The target is an S26 family signal peptidase.

Target sequence: MGMLDAMAARVVAGATVEFKPTGSSMIPLIRSRQSVKVAPVDPSKLQVGDIVLARVHGSVYLHLVSALDVPGGRVQISNNRGQVNGWTGHDRVFGICVSVDGVTRPGAEGKMRTPEGEPQDR

Starting binder sequence: MKRMIVIYLNNLYWYLLQQGYPISEEKKAFLEKNRDKLQRGGYIRATSDNFDEAVAEIARIFGISKSDAKKVLKPFFLGDDDDQ

Predicted structure:
């Protein structure tokens, strides 16, 4: 059971998580052991370039949205090394990266999922 | 096979700001006004064959020097190889 699978489970349950991923697939946007914050996402608001926590073909990745299939409710997930992981449905996109080392990713807050329309806590 | 890197403009802009590269105030205002367009999938494709062209395009889009644009592009294109 990998770290990303554990974080995905927490995010699916509604938590915002903070952790230090490993690997080089997202360099330089996320370097190994930088602290990332990942919050539950509304997949209908995703745009190309967002960094998401998503399951593709059974594996969980913290990677880029590289294409959108709006009518099909699917997104293409790719790393930052030029390789495509594949297409996945909105129900398998769990979270969005909202900051790296405390530096806010612009626009990510507006894509966060909020329960039943209540205002997001500060 | 040559490695192709797709670099989304919204991520380039965020990275430039995060790293403190000097974007002119005029260009910054334009980019902020057009942030939704950046988010909607503008990108640069970089390979070993077009590296200098990609550097020039980054410099033009963000209003930074070619020297700075090269520094920005290098880590996106750099794999796990030694950077000596």
């Amino acid at each position: 059971m990998g770290m990303l699978d554990a974080m995905a489970a927490r995010v699916v349950a509604g938590a915002t998580v903070e952790f230090k991923p490993t690997g080089s697939s997202m360099i330089p946007l996320i370097r190994s052991r930088q602290s990332v914050k990942v919050a539950p996402v509304d997949p209908s608001k995703l745009q190309v370039g967002d960094i998401v926590l998503a399951r593709v073909h059974g594996s969980v990745y913290l990677h880029l949205v590289s294409a959108l299939d709006v009518p099909g409710g699917r997104v293409q997930i790719s790393n930052n090394r030029g390789q495509v992981n594949g297409w996945t449905g909105h129900d398998r996109v769990f979270g969005i990266c909202v900051s790296v080392d405390g530096v806010t990713r612009p626009g990510a807050e507006g894509k966060m999922r909020t329960p039943e329309g209540e205002p997001q806590d500060r | 096979m040559k490695r192709m890197i797709v670099i989304y403009l919204n991520n380039l802009y965020w990275y430039l700001l995060q790293q403190g590269y000097p974007i002119s105030e005029e260009k910054k205002a334009f980019l902020e006004k057009n942030r939704d367009k950046l988010q909607r999938g503008g990108y640069i494709r970089a390979t070993s064959d077009n590296f200098d062209e990609a550097v020039a395009e980054i410099a033009r889009i963000f209003g930074i020097s070619k020297s700075d644009a090269k520094k920005v592009l290098k880590p996106f294109f750099l794999g796990d190889d030694d950077d000596q």

Every structure and outcome here reflects how a prediction model sees the interface, and none comes from an experiment.

## Mutant 1: P75A

What happens when Pro75, in the binder's fourth helix, becomes alanine?

Result: The mutant is predicted to bind better. Ala75 still rests against the target's Pro28, though the backbone hydrogen bond to target Arg81 is gone. Alanine may suit the helix better than proline, but the contacts do not explain the gain. This mutant becomes the parent sequence.

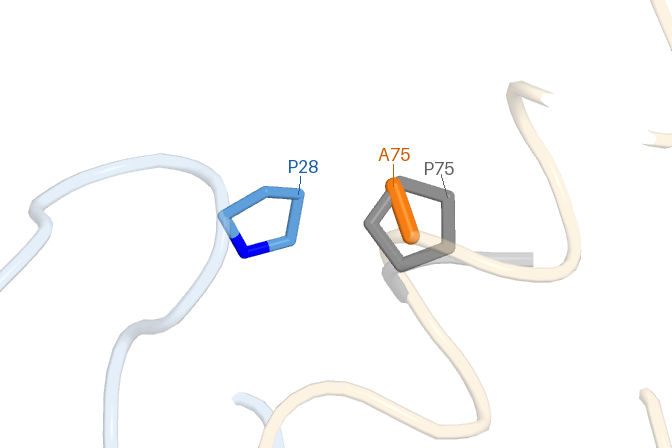
P75A beside target Pro28, with the old side chain in gray, the new one in orange and target residues in blue. Dashes in these pictures mark polar contacts in a single prediction; the text goes by what most predictions agree on, which may be fewer bonds.

## Mutant 2: F77L

Can leucine stand in for Phe77 in the same helix?

Result: Predicted binding is about the same. Either residue hydrogen-bonds to the target's Arg81 through its backbone, so the ring seems dispensable. The parent sequence keeps Phe77.

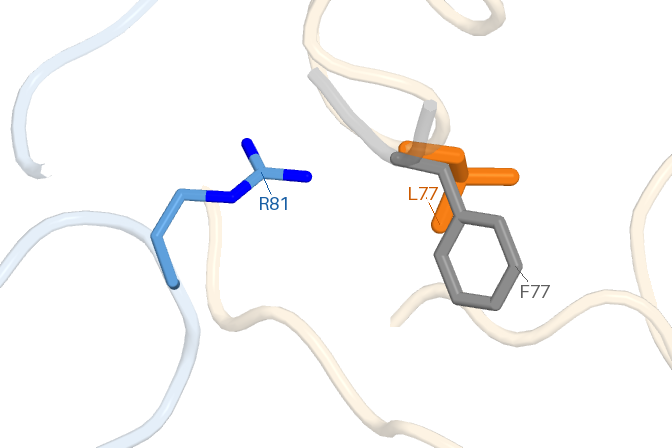
F77L near target Arg81.

## Mutant 3: F76L

How does that substitution fare next door, at Phe76?

Result: By the model, this mutant is far less likely to bind. Phe76 lies against the target's Pro28 and Leu29. Leucine keeps Pro28 and the backbone hydrogen bond to Arg81 but loses Leu29, and binder Ala75 slips off Pro28. This nonpolar patch probably needs the ring's breadth. Phe76 stays.

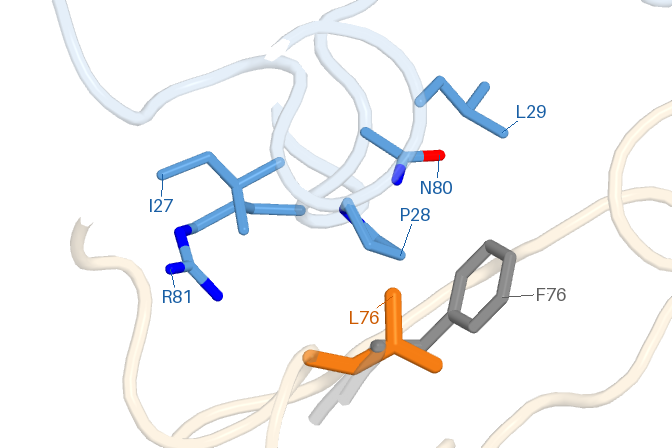
F76L with target Ile27, Pro28, Leu29, Asn80 and Arg81.

## Mutant 4: W14Y

What does tyrosine do in place of Trp14, in the binder's first helix?

Result: The model predicts worse binding. Tryptophan spans the target's Leu29, Val100, Val103, Arg105 and Pro106 and hydrogen-bonds to the Thr104 backbone. Tyrosine retains only Arg105 and Pro106, apparently too small to cover the hydrophobic surface. Trp14 is kept.

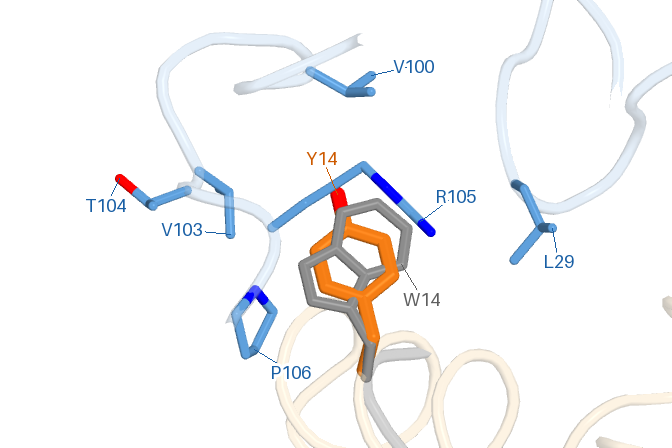
W14Y among target Leu29, Val100, Val103, Thr104, Arg105 and Pro106.

## Mutant 5: G79S

What if the binder's loop residue Gly79 becomes serine?

Result: The prediction hardly moves. Glycine grazes the target's Ile27 and Arg81, and serine grazes only Arg81. A small side chain seems tolerable at this edge, and the parent sequence is unchanged.

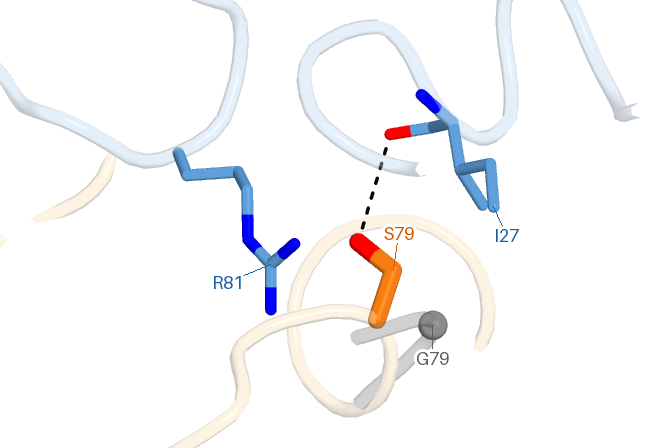
G79S near target Ile27 and Arg81.

## Mutant 6: V6P

How does proline at Val6, in the binder's first strand, affect the design?

Result: The model finds binding more likely. Valine brushes the target's Asn80, while proline brushes Gly82 as well. Elsewhere, binder Gln39 gains a hydrogen bond to the target's Val48 backbone, and binder Tyr8 loses touch with Gly49. Proline's rigidity may help position this segment. V6P joins P75A in the parent sequence.

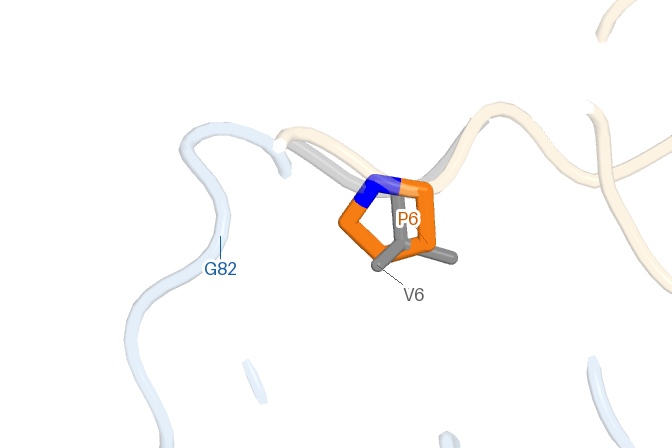
V6P beside target Gly82.

## Mutant 7: Y15I

What follows from replacing Tyr15, in the first helix, with isoleucine?

Result: Predicted binding is far worse. Tyrosine sits against the target's Pro28. Isoleucine touches both Pro28 and Leu29, and binder Phe76 picks up target Asn80, so the contacts do not account for the drop. A flat ring may suit proline better, and beta-branched isoleucine is less at home in a helix. Tyr15 remains.

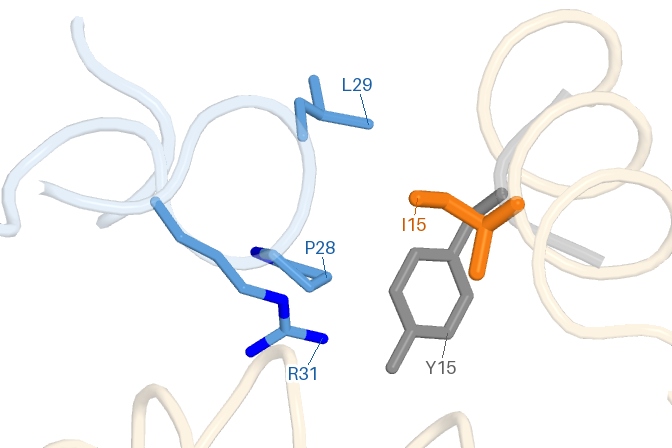
Y15I with target Pro28, Leu29 and Arg31.

## Mutant 8: R35I

What about isoleucine for Arg35, in the binder's second helix?

Result: This mutant is predicted to bind better. Arginine meets the target's Pro106, and isoleucine adds Gly107. A compact nonpolar group plausibly suits this stretch of loop better than a long, charged one. Target Gly49 gains packing from binder Tyr8 and Asn10, plus a backbone hydrogen bond with Asn10, but loses packing from Asn11. Binder Trp14 stops packing against Val103. R35I is carried into the parent sequence.

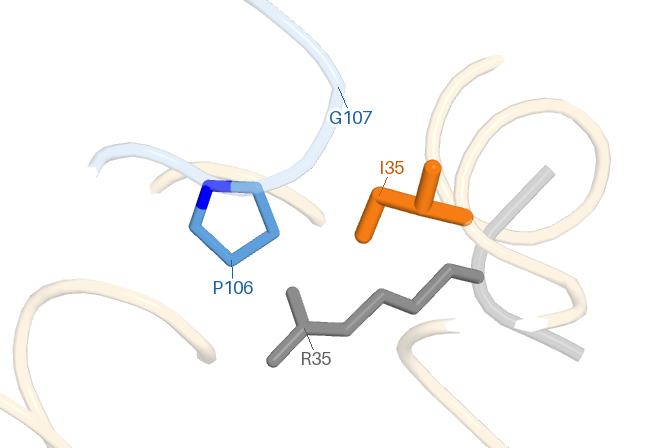
R35I against target Pro106 and Gly107.

## Mutant 9: D36T

Does it matter if neighboring Asp36 becomes threonine?

Result: Binding becomes far less likely, by the model. Aspartate only skims the target's Gln47, and threonine has no lasting contact. Binder Tyr13 leaves target Pro106, and binder Asn10 moves its hydrogen bond from the Gly49 backbone to Val48. The cost may be indirect, perhaps through the helix's shape. Asp36 stays.

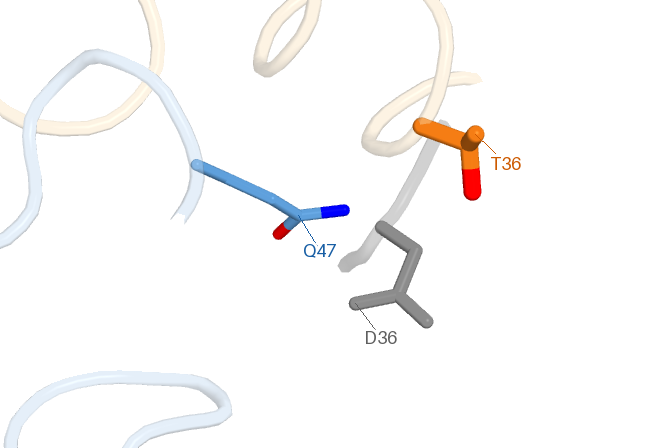
D36T near target Gln47.

## Mutant 10: L17R

How does arginine fare at Leu17, in the first helix?

Result: The mutant is predicted to bind much worse. Leucine lightly touches the target's Pro106, whereas arginine finds no steady partner. Binder Tyr13 again loses Pro106, and Asn10 shifts to Val48. Leucine may support the surrounding nonpolar packing in a way that a charged side chain cannot. The change is dropped.

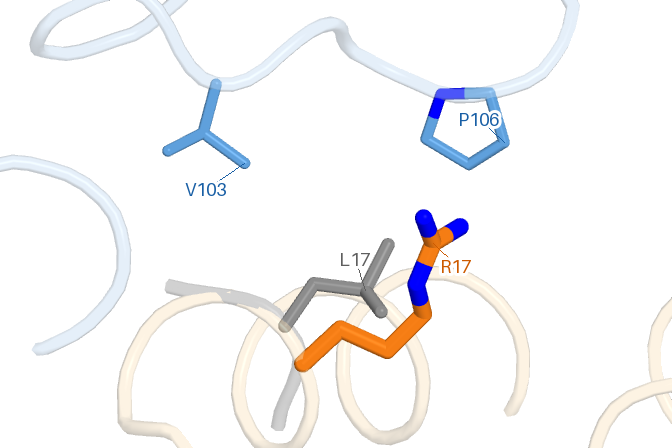
L17R near target Val103 and Pro106.

## Mutant 11: Q39F

What happens with phenylalanine at Gln39, in the second helix?

Result: Binding is predicted to be worse. Glutamine lies along the target's Gln47 and hydrogen-bonds to Asp50, Lys111 and the Val48 backbone. Phenylalanine keeps none of this, presumably because its ring cannot replace an amide at such a polar site. Gln39 is retained.

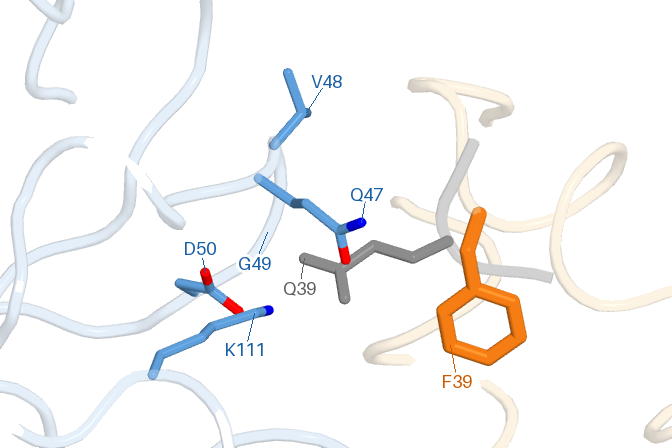
Q39F with target Gln47, Val48, Gly49, Asp50 and Lys111.

## Mutant 12: L78A

What is the effect of trimming Leu78, in the fourth helix, to alanine?

Result: The model rates the mutant less likely to bind. Both residues just graze the target's Arg81, but binder Ile5 loses its packing there, and binder Trp14 loses its hydrogen bond to the Thr104 backbone. Leucine may brace the binder's own fold, and it stays.

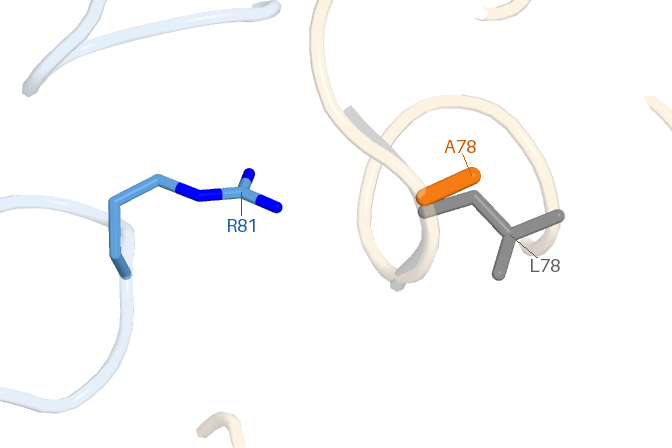
L78A near target Arg81.

## Mutant 13: A75R

What if position 75 changes again, from alanine to arginine?

Result: The prediction is for much worse binding. Arginine still touches the target's Pro28, but binder Tyr13 loses Pro106 and Asn10 shifts to Val48. Since alanine outperforms both proline and arginine, a small, uncharged, helix-friendly residue seems preferred. The parent sequence keeps Ala75.

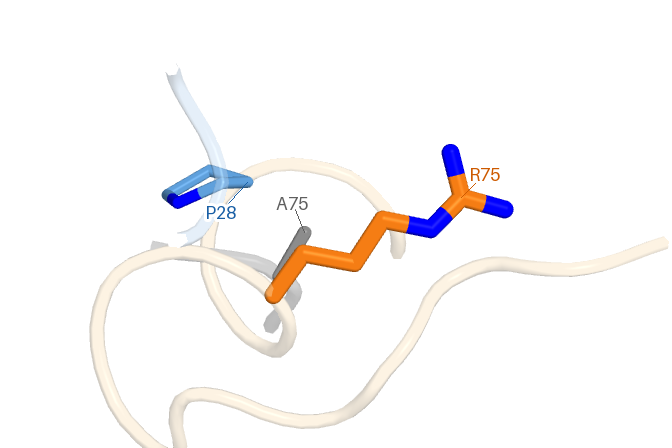
A75R beside target Pro28.

## Mutant 14: G79N

How does asparagine compare with glycine at binder position 79?

Result: It is predicted to bind worse. The faint contacts with the target's Ile27 and Arg81 persist, but binder Ile5 comes away from Arg81. Given that serine is tolerated, the larger amide may disturb the loop. Gly79 remains.

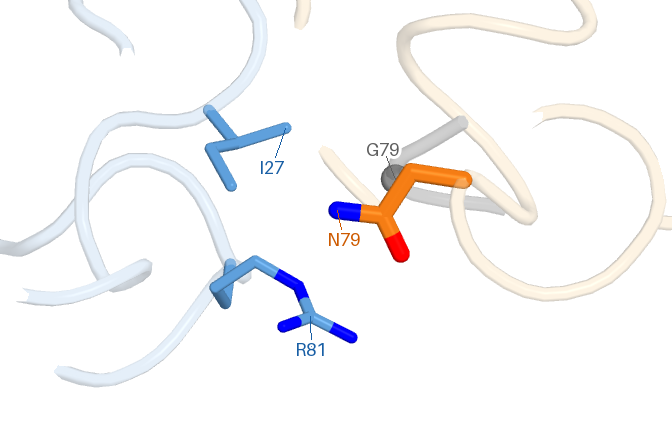
G79N near target Ile27 and Arg81.

## Mutant 15: Q18M

Can methionine take over from Gln18, in the first helix?

Result: By the model, binding is about as likely as before. Both residues touch the target's Val103. Methionine trades a hydrogen bond to the Leu29 backbone for packing against Leu29, and binder Asp80 gains a salt bridge with target Arg31. These effects may cancel, and Gln18 stays.

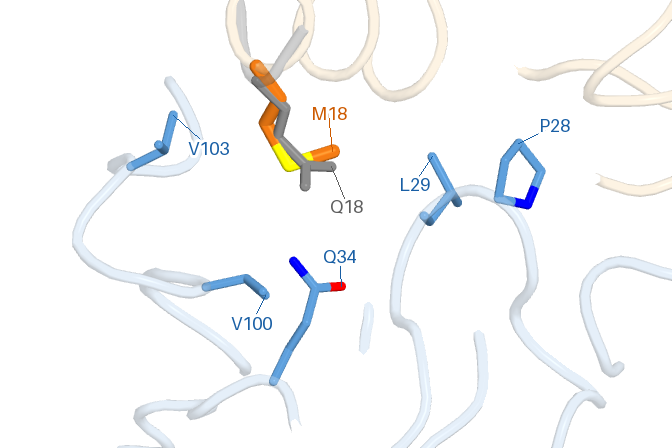
Q18M with target Pro28, Leu29, Gln34, Val100 and Val103.

## Mutant 16: E32W

What does tryptophan do at Glu32, in the second helix?

Result: Predicted binding falls sharply. Glutamate rests against the target's Pro106, while tryptophan makes no stable contact. Binder Ile35 also loses Pro106, and binder Gln39 no longer packs against Gln47. The bulky ring probably unsettles the helix's fit, and the change is dropped.

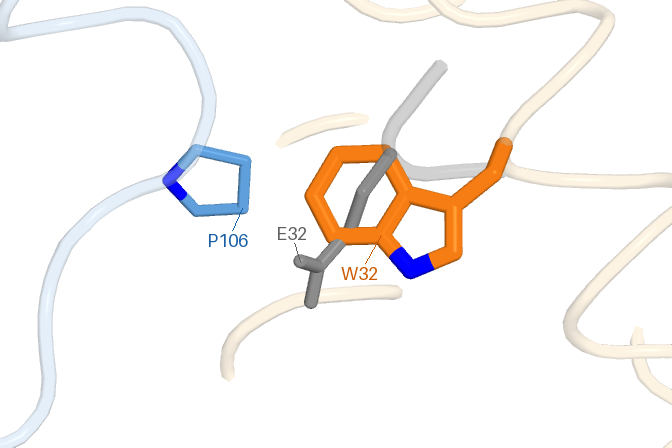
E32W near target Pro106.

## What the target wants

The best design combines V6P, R35I and P75A. It is predicted to bind far better than the starting binder, with a confidently modelled interface.

Final binder sequence: MKRMIPIYLNNLYWYLLQQGYPISEEKKAFLEKNIDKLQRGGYIRATSDNFDEAVAEIARIFGISKSDAKKVLKAFFLGDDDDQ

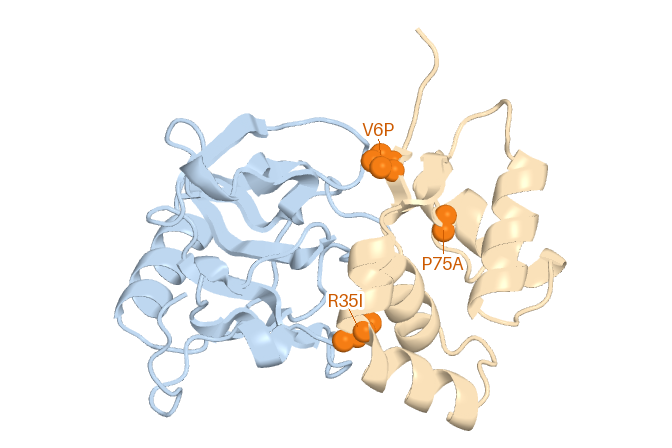
The final complex, with the target in pale blue, the binder in pale orange and the side chains that differ from the start as orange spheres.

The predictions favor aromatic binder residues on the target's nonpolar loops: Trp14 reaching from Leu29 to Pro106, Phe76 over Pro28 and Leu29, and Tyr15 against Pro28. They also favor compact, nonpolar Ile35 at target Pro106 and Gly107, small Ala75 beside Pro28, and rigid Pro6 near Gly82.

On the polar side, the model prefers binder Gln39, whose amide bonds with the target's Val48 backbone, Asp50 and Lys111. Binder Asn10 and Asn11 hydrogen-bond to the Gly49 backbone, though neither is varied here. Binder positions 18 and 77 tolerate methionine and leucine, respectively.

The predictions argue against shrinking the binder's aromatics at 14, 15 and 76, placing arginine at 17 or 75, adding bulky rings at 32 or 39, or going beyond serine's size at 79. They also favor keeping Leu17, Asp36 and Leu78, which matter despite scarcely touching the target.